The target is isoamylase from Amycolatopsis, possibly a single domain of it: MIKICQGRDGNGAKRIVFSLPADEPPGRVSVVGSFNDWTPGQHDLQPRTTGRRSATVEVAAGVTVRFRYLGEDGHWFDDPDDPGALDRVNGTPG

The starting design is a 68-residue minibinder: GISREDYRFAMRNALRILEKLQRGEITRAQFLTRIDALLIAMFSPRNRREMRRILRREGGPEMARALN

Modelled complex:
């Protein structure tokens, strides 16, 4: 699940919340993308009181965001939701 | 084939990662890991291999050295 919210400073920045089920996949999951210079381990999804896990990033308006998830087993996978939602928010094809 | 947009995005990101290597901010192993992450996130296995060849050929001599 990808949720996009307004950033705190009101300058058009966006907060992107990456959320997955706590156990699907089992083990640690990183979100890896343009916002963290493609660095595994910088944004590990953390368990939340909702019973899900998530990570949040803030990106400037108009910045292209591309990403994938990396599981603890080394498996790369896509968000099950429509990845085109990020393109609509940022106005850049994905 | 690799689209012009994907070429530009991948080349820009790869050069940024290389700059960090050149400034001593990351090791060569970390550089290779980030290049792999970029290419895996953007491309099918065939296009991933092609983009790596393009980076060696068109990314400048420091890029070619770092990838080899």
């Amino acid at each position: 699940m990808i949720k996009i919210c307004q950033g705190r400073d009101g300058n058009g920045a966006k907060r992107i919340v990456f959320s997955l089920p706590a156990d699907e996949p089992p083990g640690r999951v990183s979100v890896v993308g343009s916002f963290n210079d493609w660095t595994p381990g910088q944004h590990d999804l953390q368990p939340r009181t909702t019973g899900r896990r998530s990570a949040t990033v803030e990106v400037a308006a108009g910045v292209t965001v591309r990403f994938r998830y990396l599981g603890e087993d080394g498996h790369w996978f896509d968000d099950p939701d429509d990845p085109g939602a990020l393109d609509r928010v940022n106005g850049t094809p994905g | 084939g690799i689209s012009r947009e994907d070429y530009r995005f991948a080349m820009r990101n790869a050069l940024r990662i290389l700059e960090k290597l050149q400034r001593g901010e990351i090791t060569r192993a970390q550089f290779l890991t980030r290049i792999d992450a970029l290419l895996i996130a953007m491309f099918s296995p065939r296009n991933r291999r092609e983009m790596r060849r393009i980076l060696r050929r068109e990314g400048g001599p420091e890029m070619a050295r770092a990838l080899n």

The site centres on target W38, a loop tryptophan surrounded by side chains from the binder's first two helices. Nearby, target P40 and W76 offer more nonpolar surface, while target D37, R66 and R68 offer charges. Every structure here, and every gain, loss or tie, is computed rather than measured.

Each mutant is made from the baseline, meaning the best design so far, and compared with it. Residues belong to the binder unless marked as the target's.

## Mutant 1: D6E+A37I+A41Q

D6 in helix 1 forms a salt bridge with target R66. In helix 2, A37 rests against target W38 and W76, and A41 against target W38 and R68. Would this mutant bind less well than the baseline?

Prediction: Yes, far less well, with no reliable binding pose. Larger side chains may not fit where the alanines sit, though no single mutation can be blamed.

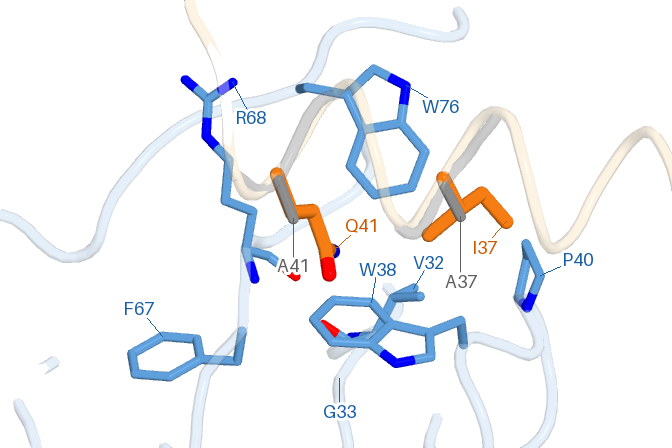
A37I and A41Q overlaid on the baseline pose near target W38, R68 and W76, with old side chains gray, new ones orange and target residues blue. The close-ups each come from a single predicted structure, whose polar contacts are dashed; the discussion ignores those that don't recur across predictions.

## Mutant 2: I17H+R34E+A37D

I17 in helix 1 and R34 and A37 in helix 2 all touch target W38, and R34 hydrogen-bonds to target T39. Do these mutations affect binding at all?

Prediction: Yes, they weaken it greatly, leaving the binder's placement uncertain. Two new acids may be unwelcome beside a tryptophan and the acidic target D37.

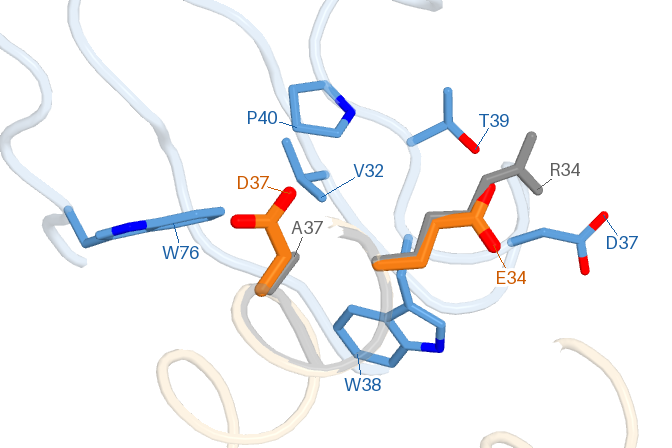
R34E and A37D overlaid on the baseline pose near target D37, W38 and T39.

## Mutant 3: M51F

M51 in helix 3 has no lasting contact with the target. Is phenylalanine there likely to hurt the interaction?

Prediction: No, it should help, and M51F joins the baseline. F51 makes no lasting contact either, so the interface does not explain the gain.

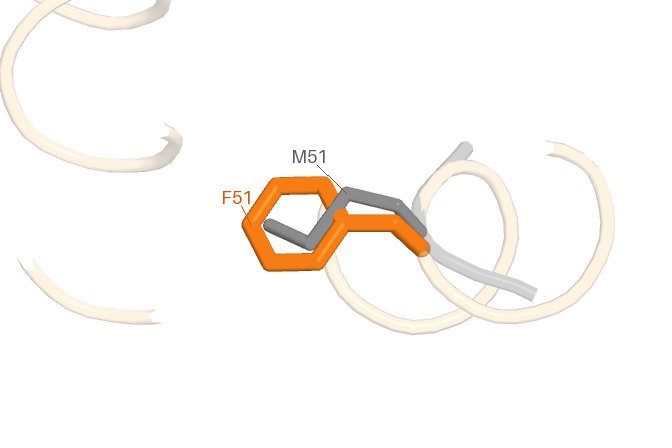
M51F, with no target residue near enough to draw.

## Mutant 4: F9Y+A37S+A41K

F9 in helix 1 lies against target W38, T64 and R66. A37 meets target W76, and A41 meets target W38 and R68. Would these mutations disrupt binding?

Prediction: Yes, severely, and no convincing complex forms. Lysine may crowd or repel target R68, and the new hydroxyls may be costly to bury.

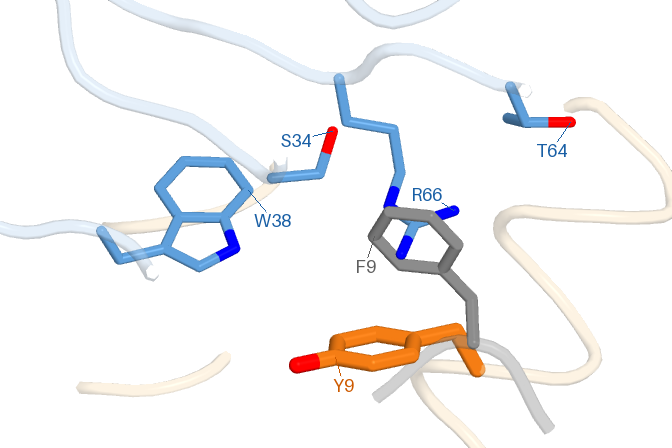
F9Y with target S34, W38, T64 and R66.

## Mutant 5: F9H+R34T+I40L

F9 and R34 flank target W38, and R34 hydrogen-bonds to target T39 and the backbone of target D37. I40 in helix 2 leans on target W76. Would this mutant bind any differently?

Prediction: Yes, much more weakly, without a dependable pose. Histidine is more polar than phenylalanine and threonine lacks arginine's reach, but any of the three mutations could be responsible.

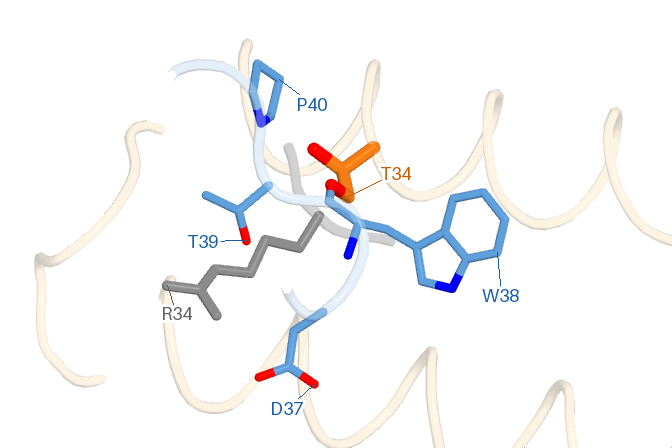
R34T with target D37, W38, T39 and P40.

## Mutant 6: Y7R

Y7 sits in helix 1 without a consistent target partner. Would Y7R bind less well than the baseline?

Prediction: No, it binds better and is carried forward. R7 also lacks a consistent partner, so direct contacts leave the improvement unexplained.

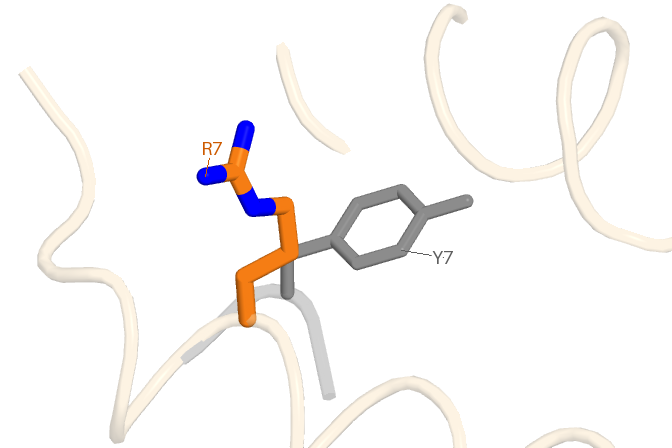
Y7R, with no target residue within drawing distance.

## Mutant 7: N13D+K20A+R34D

In helix 1, N13 hydrogen-bonds to target W38 and K20 pairs with target D37. R34 touches target W38 and T39. Does replacing all three do anything to binding?

Prediction: Yes, it weakens sharply, and no clear pose emerges. Removing two positive charges and adding two negative ones probably suits the surroundings of target D37 poorly.

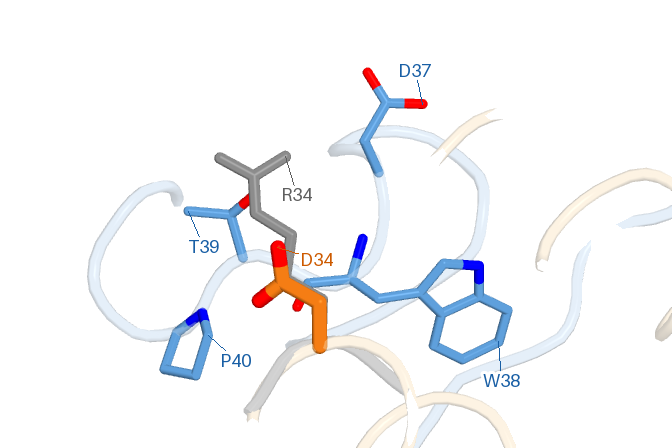
R34D overlaid on the baseline pose near target D37, W38 and T39.

## Mutant 8: G1S+D36K+I40F

G1 at the chain's start and D36 in helix 2 make no stable target contacts. I40 touches target W76, and its backbone hydrogen-bonds to target R68. Are these mutations likely to hurt the interaction?

Prediction: No, they should help greatly, and all three enter the baseline. F40 keeps both contacts, while S1 and K36 find no stable partner. A37 gains packing against target W38 and P40, and M42 against target W38, from which I17 eases away. The aromatic ring may seat helix 2 better, although the credit cannot be divided among the three.

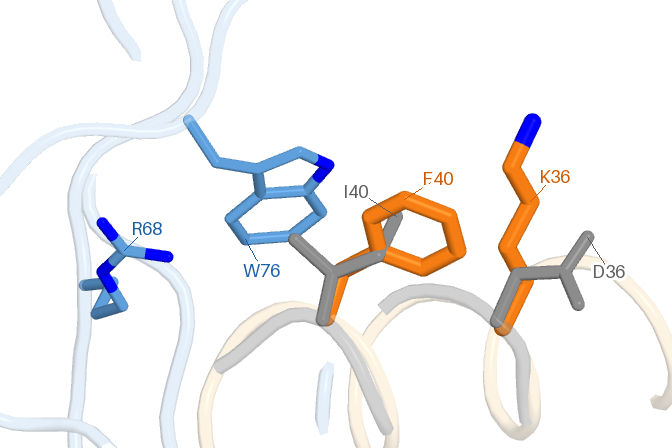
I40F and D36K with target R68 and W76.

## Mutant 9: D6T

D6 pairs with target R66 and hydrogen-bonds to the backbone of target R88. Would D6T disrupt binding?

Prediction: No, binding looks undisturbed, and the baseline keeps D6. T6 retains the hydrogen bond but loses the salt bridge. That bridge may be dispensable, or offset by a new one between R16 and target D37.

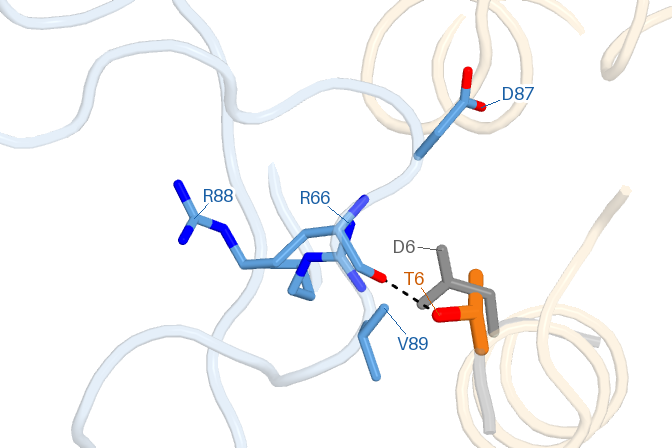
D6T with target R66, D87, R88 and V89.

## Mutant 10: F43L

F43, in the loop after helix 2, only grazes target L86 and D87. Would leucine leave the binder binding any differently?

Prediction: Yes, far more weakly. L43 loses even that light touch, while M42 picks up target R66. Such small changes hardly explain the loss; perhaps the ring helps shape the binder's loop.

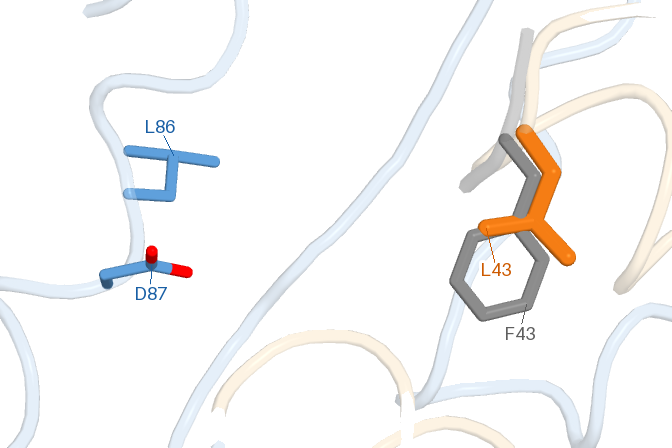
F43L with target L86 and D87.

## Mutant 11: E5D+A37L+F43I

E5 in helix 1 lies against target V89, A37 nestles among target W38, P40 and W76, and F43 brushes target L86 and D87. Would this mutant bind less well than the baseline?

Prediction: Yes, much less well, with no trustworthy pose. Crowding at position 37 and loss of the F43 ring are both plausible causes.

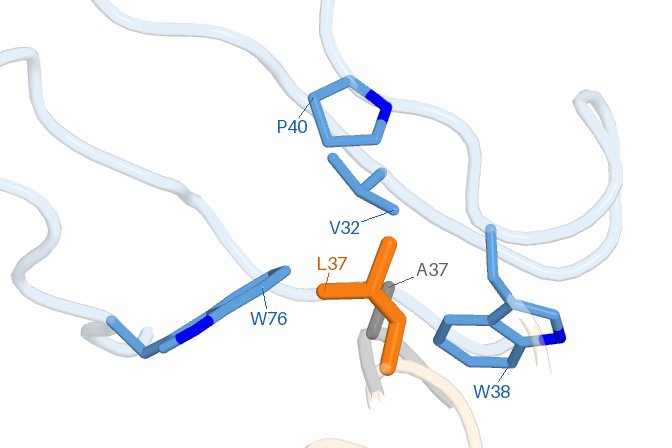
A37L with target V32, W38, P40 and W76.

## Mutant 12: I17V

I17 now only skims target D37 and W38. Does shortening it to valine do anything to binding?

Prediction: Not really, so I17 stays. V17 makes the same faint contacts, suggesting that isoleucine's extra carbon contributes little.

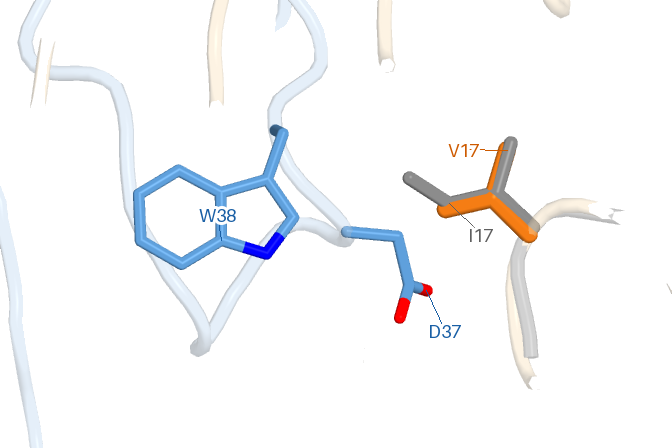
I17V with target D37 and W38.

## Mutant 13: E5D

E5 rests on target V89. Is E5D alone likely to hurt the interaction?

Prediction: No, it probably stays the same, and E5 is kept. D5 just reaches target N90, while S3 takes up the contact with target V89. This points to A37L, F43I or both as the trouble in mutant 11.

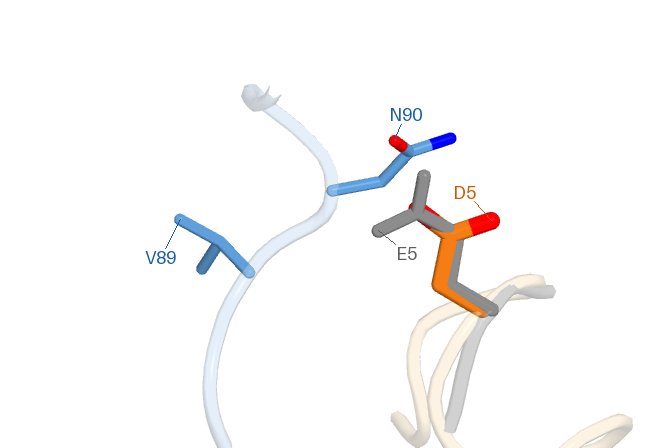
E5D with target V89 and N90.

## Mutant 14: F40L

F40 presses against target W76, with its backbone hydrogen-bonded to target R68. Would F40L disrupt binding?

Prediction: Yes, badly. L40 still touches target W76, but the hydrogen bond disappears and the binder shifts. Isoleucine and phenylalanine can both support that bond, so shape seems to matter beyond hydrophobicity alone.

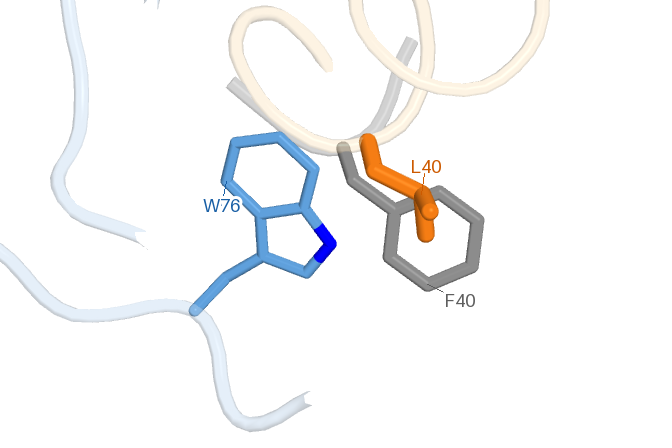
F40L with target W76.

## Mutant 15: F9T

F9 sits among target S34, W38, T64 and R66. Would F9T bind any differently from the baseline?

Prediction: Yes, far more weakly, and the binder cannot be placed with confidence. A small polar side chain probably cannot fill the ring's space. The mutants carrying tyrosine or histidine here also fare poorly, though alongside other mutations.

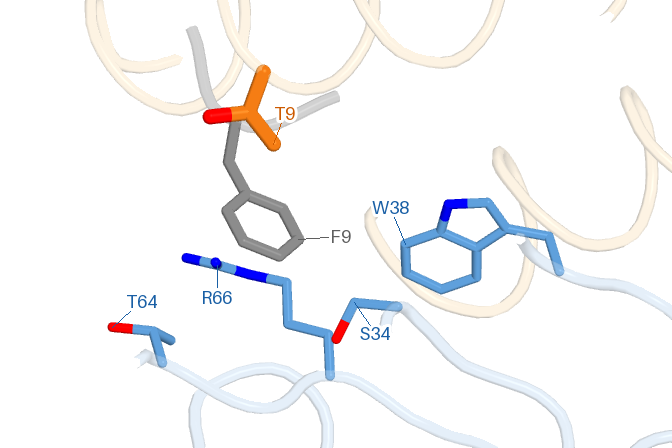
F9T with target S34, W38, T64 and R66.

## Mutant 16: I17Y

I17 lies just within reach of target D37 and W38. Would a tyrosine mutant bind less well than the baseline?

Prediction: Yes, by a wide margin, with no settled pose. Since valine is tolerated, the likely problem is too little room for a bulky ring.

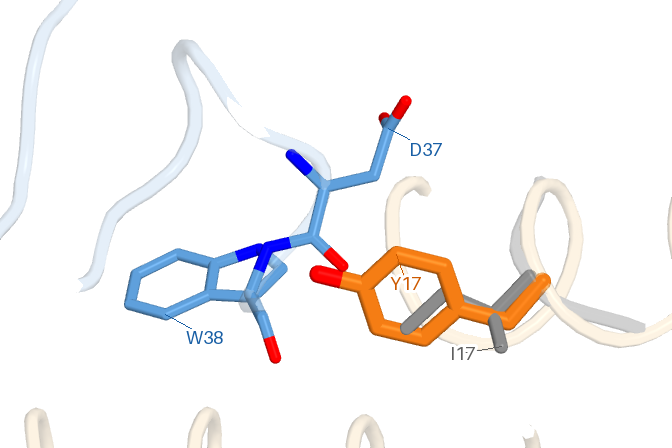
I17Y overlaid on the baseline pose near target D37 and W38.

## Mutant 17: E5Q

E5 contacts target V89, and glutamine would keep its length without its charge. Does E5Q affect binding at all?

Prediction: Not really, and the baseline stands. Q5 lies against target N90 instead. Together with E5D, this suggests that neither charge nor exact length is critical here.

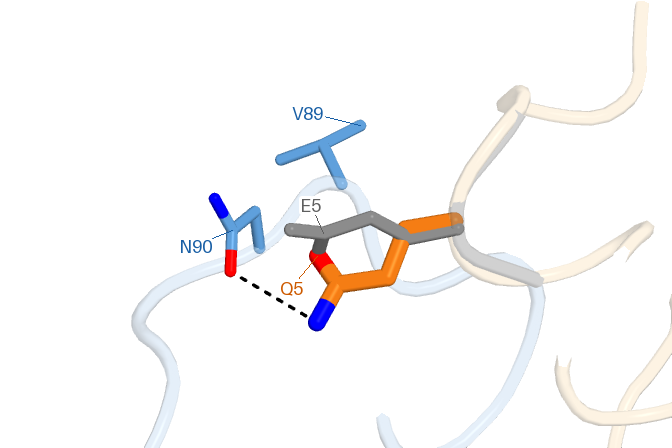
E5Q with target V89 and N90.

## What the target wants

The best design overall carries G1S+Y7R+D36K+I40F+M51F and is predicted to bind far better than the start: SISREDRRFAMRNALRILEKLQRGEITRAQFLTRIKALLFAMFSPRNRREFRRILRREGGPEMARALN

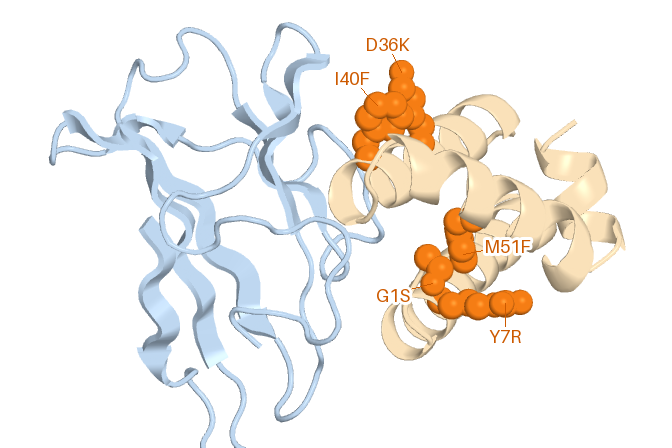
The final complex, with the target pale blue, the binder pale orange and side chains that differ from the start as orange spheres.

The predictions favor a closely fitted nonpolar core around target W38 and W76: phenylalanine at 9 and 40, alanine at 37 and 41, and L38 and M42 alongside. They also favor phenylalanine at 43 and a modest aliphatic side chain at 17, despite their light contacts.

Around this core, the modelled interface uses hydrogen bonds from N13 to target W38, R34 to target T39, and S44 and N47 to target D87, plus a salt bridge from K20 to target D37. Positions 5 and 6 tolerate the polar replacements tried, while R7 and F51 help without lasting target contacts.

The predictions argue against threonine at 9, leucine at 40 or 43, and a large ring at 17. They also disfavor bulk or polarity at 37 and 41, and acids at 13 and 34, although that evidence comes only from combined mutations.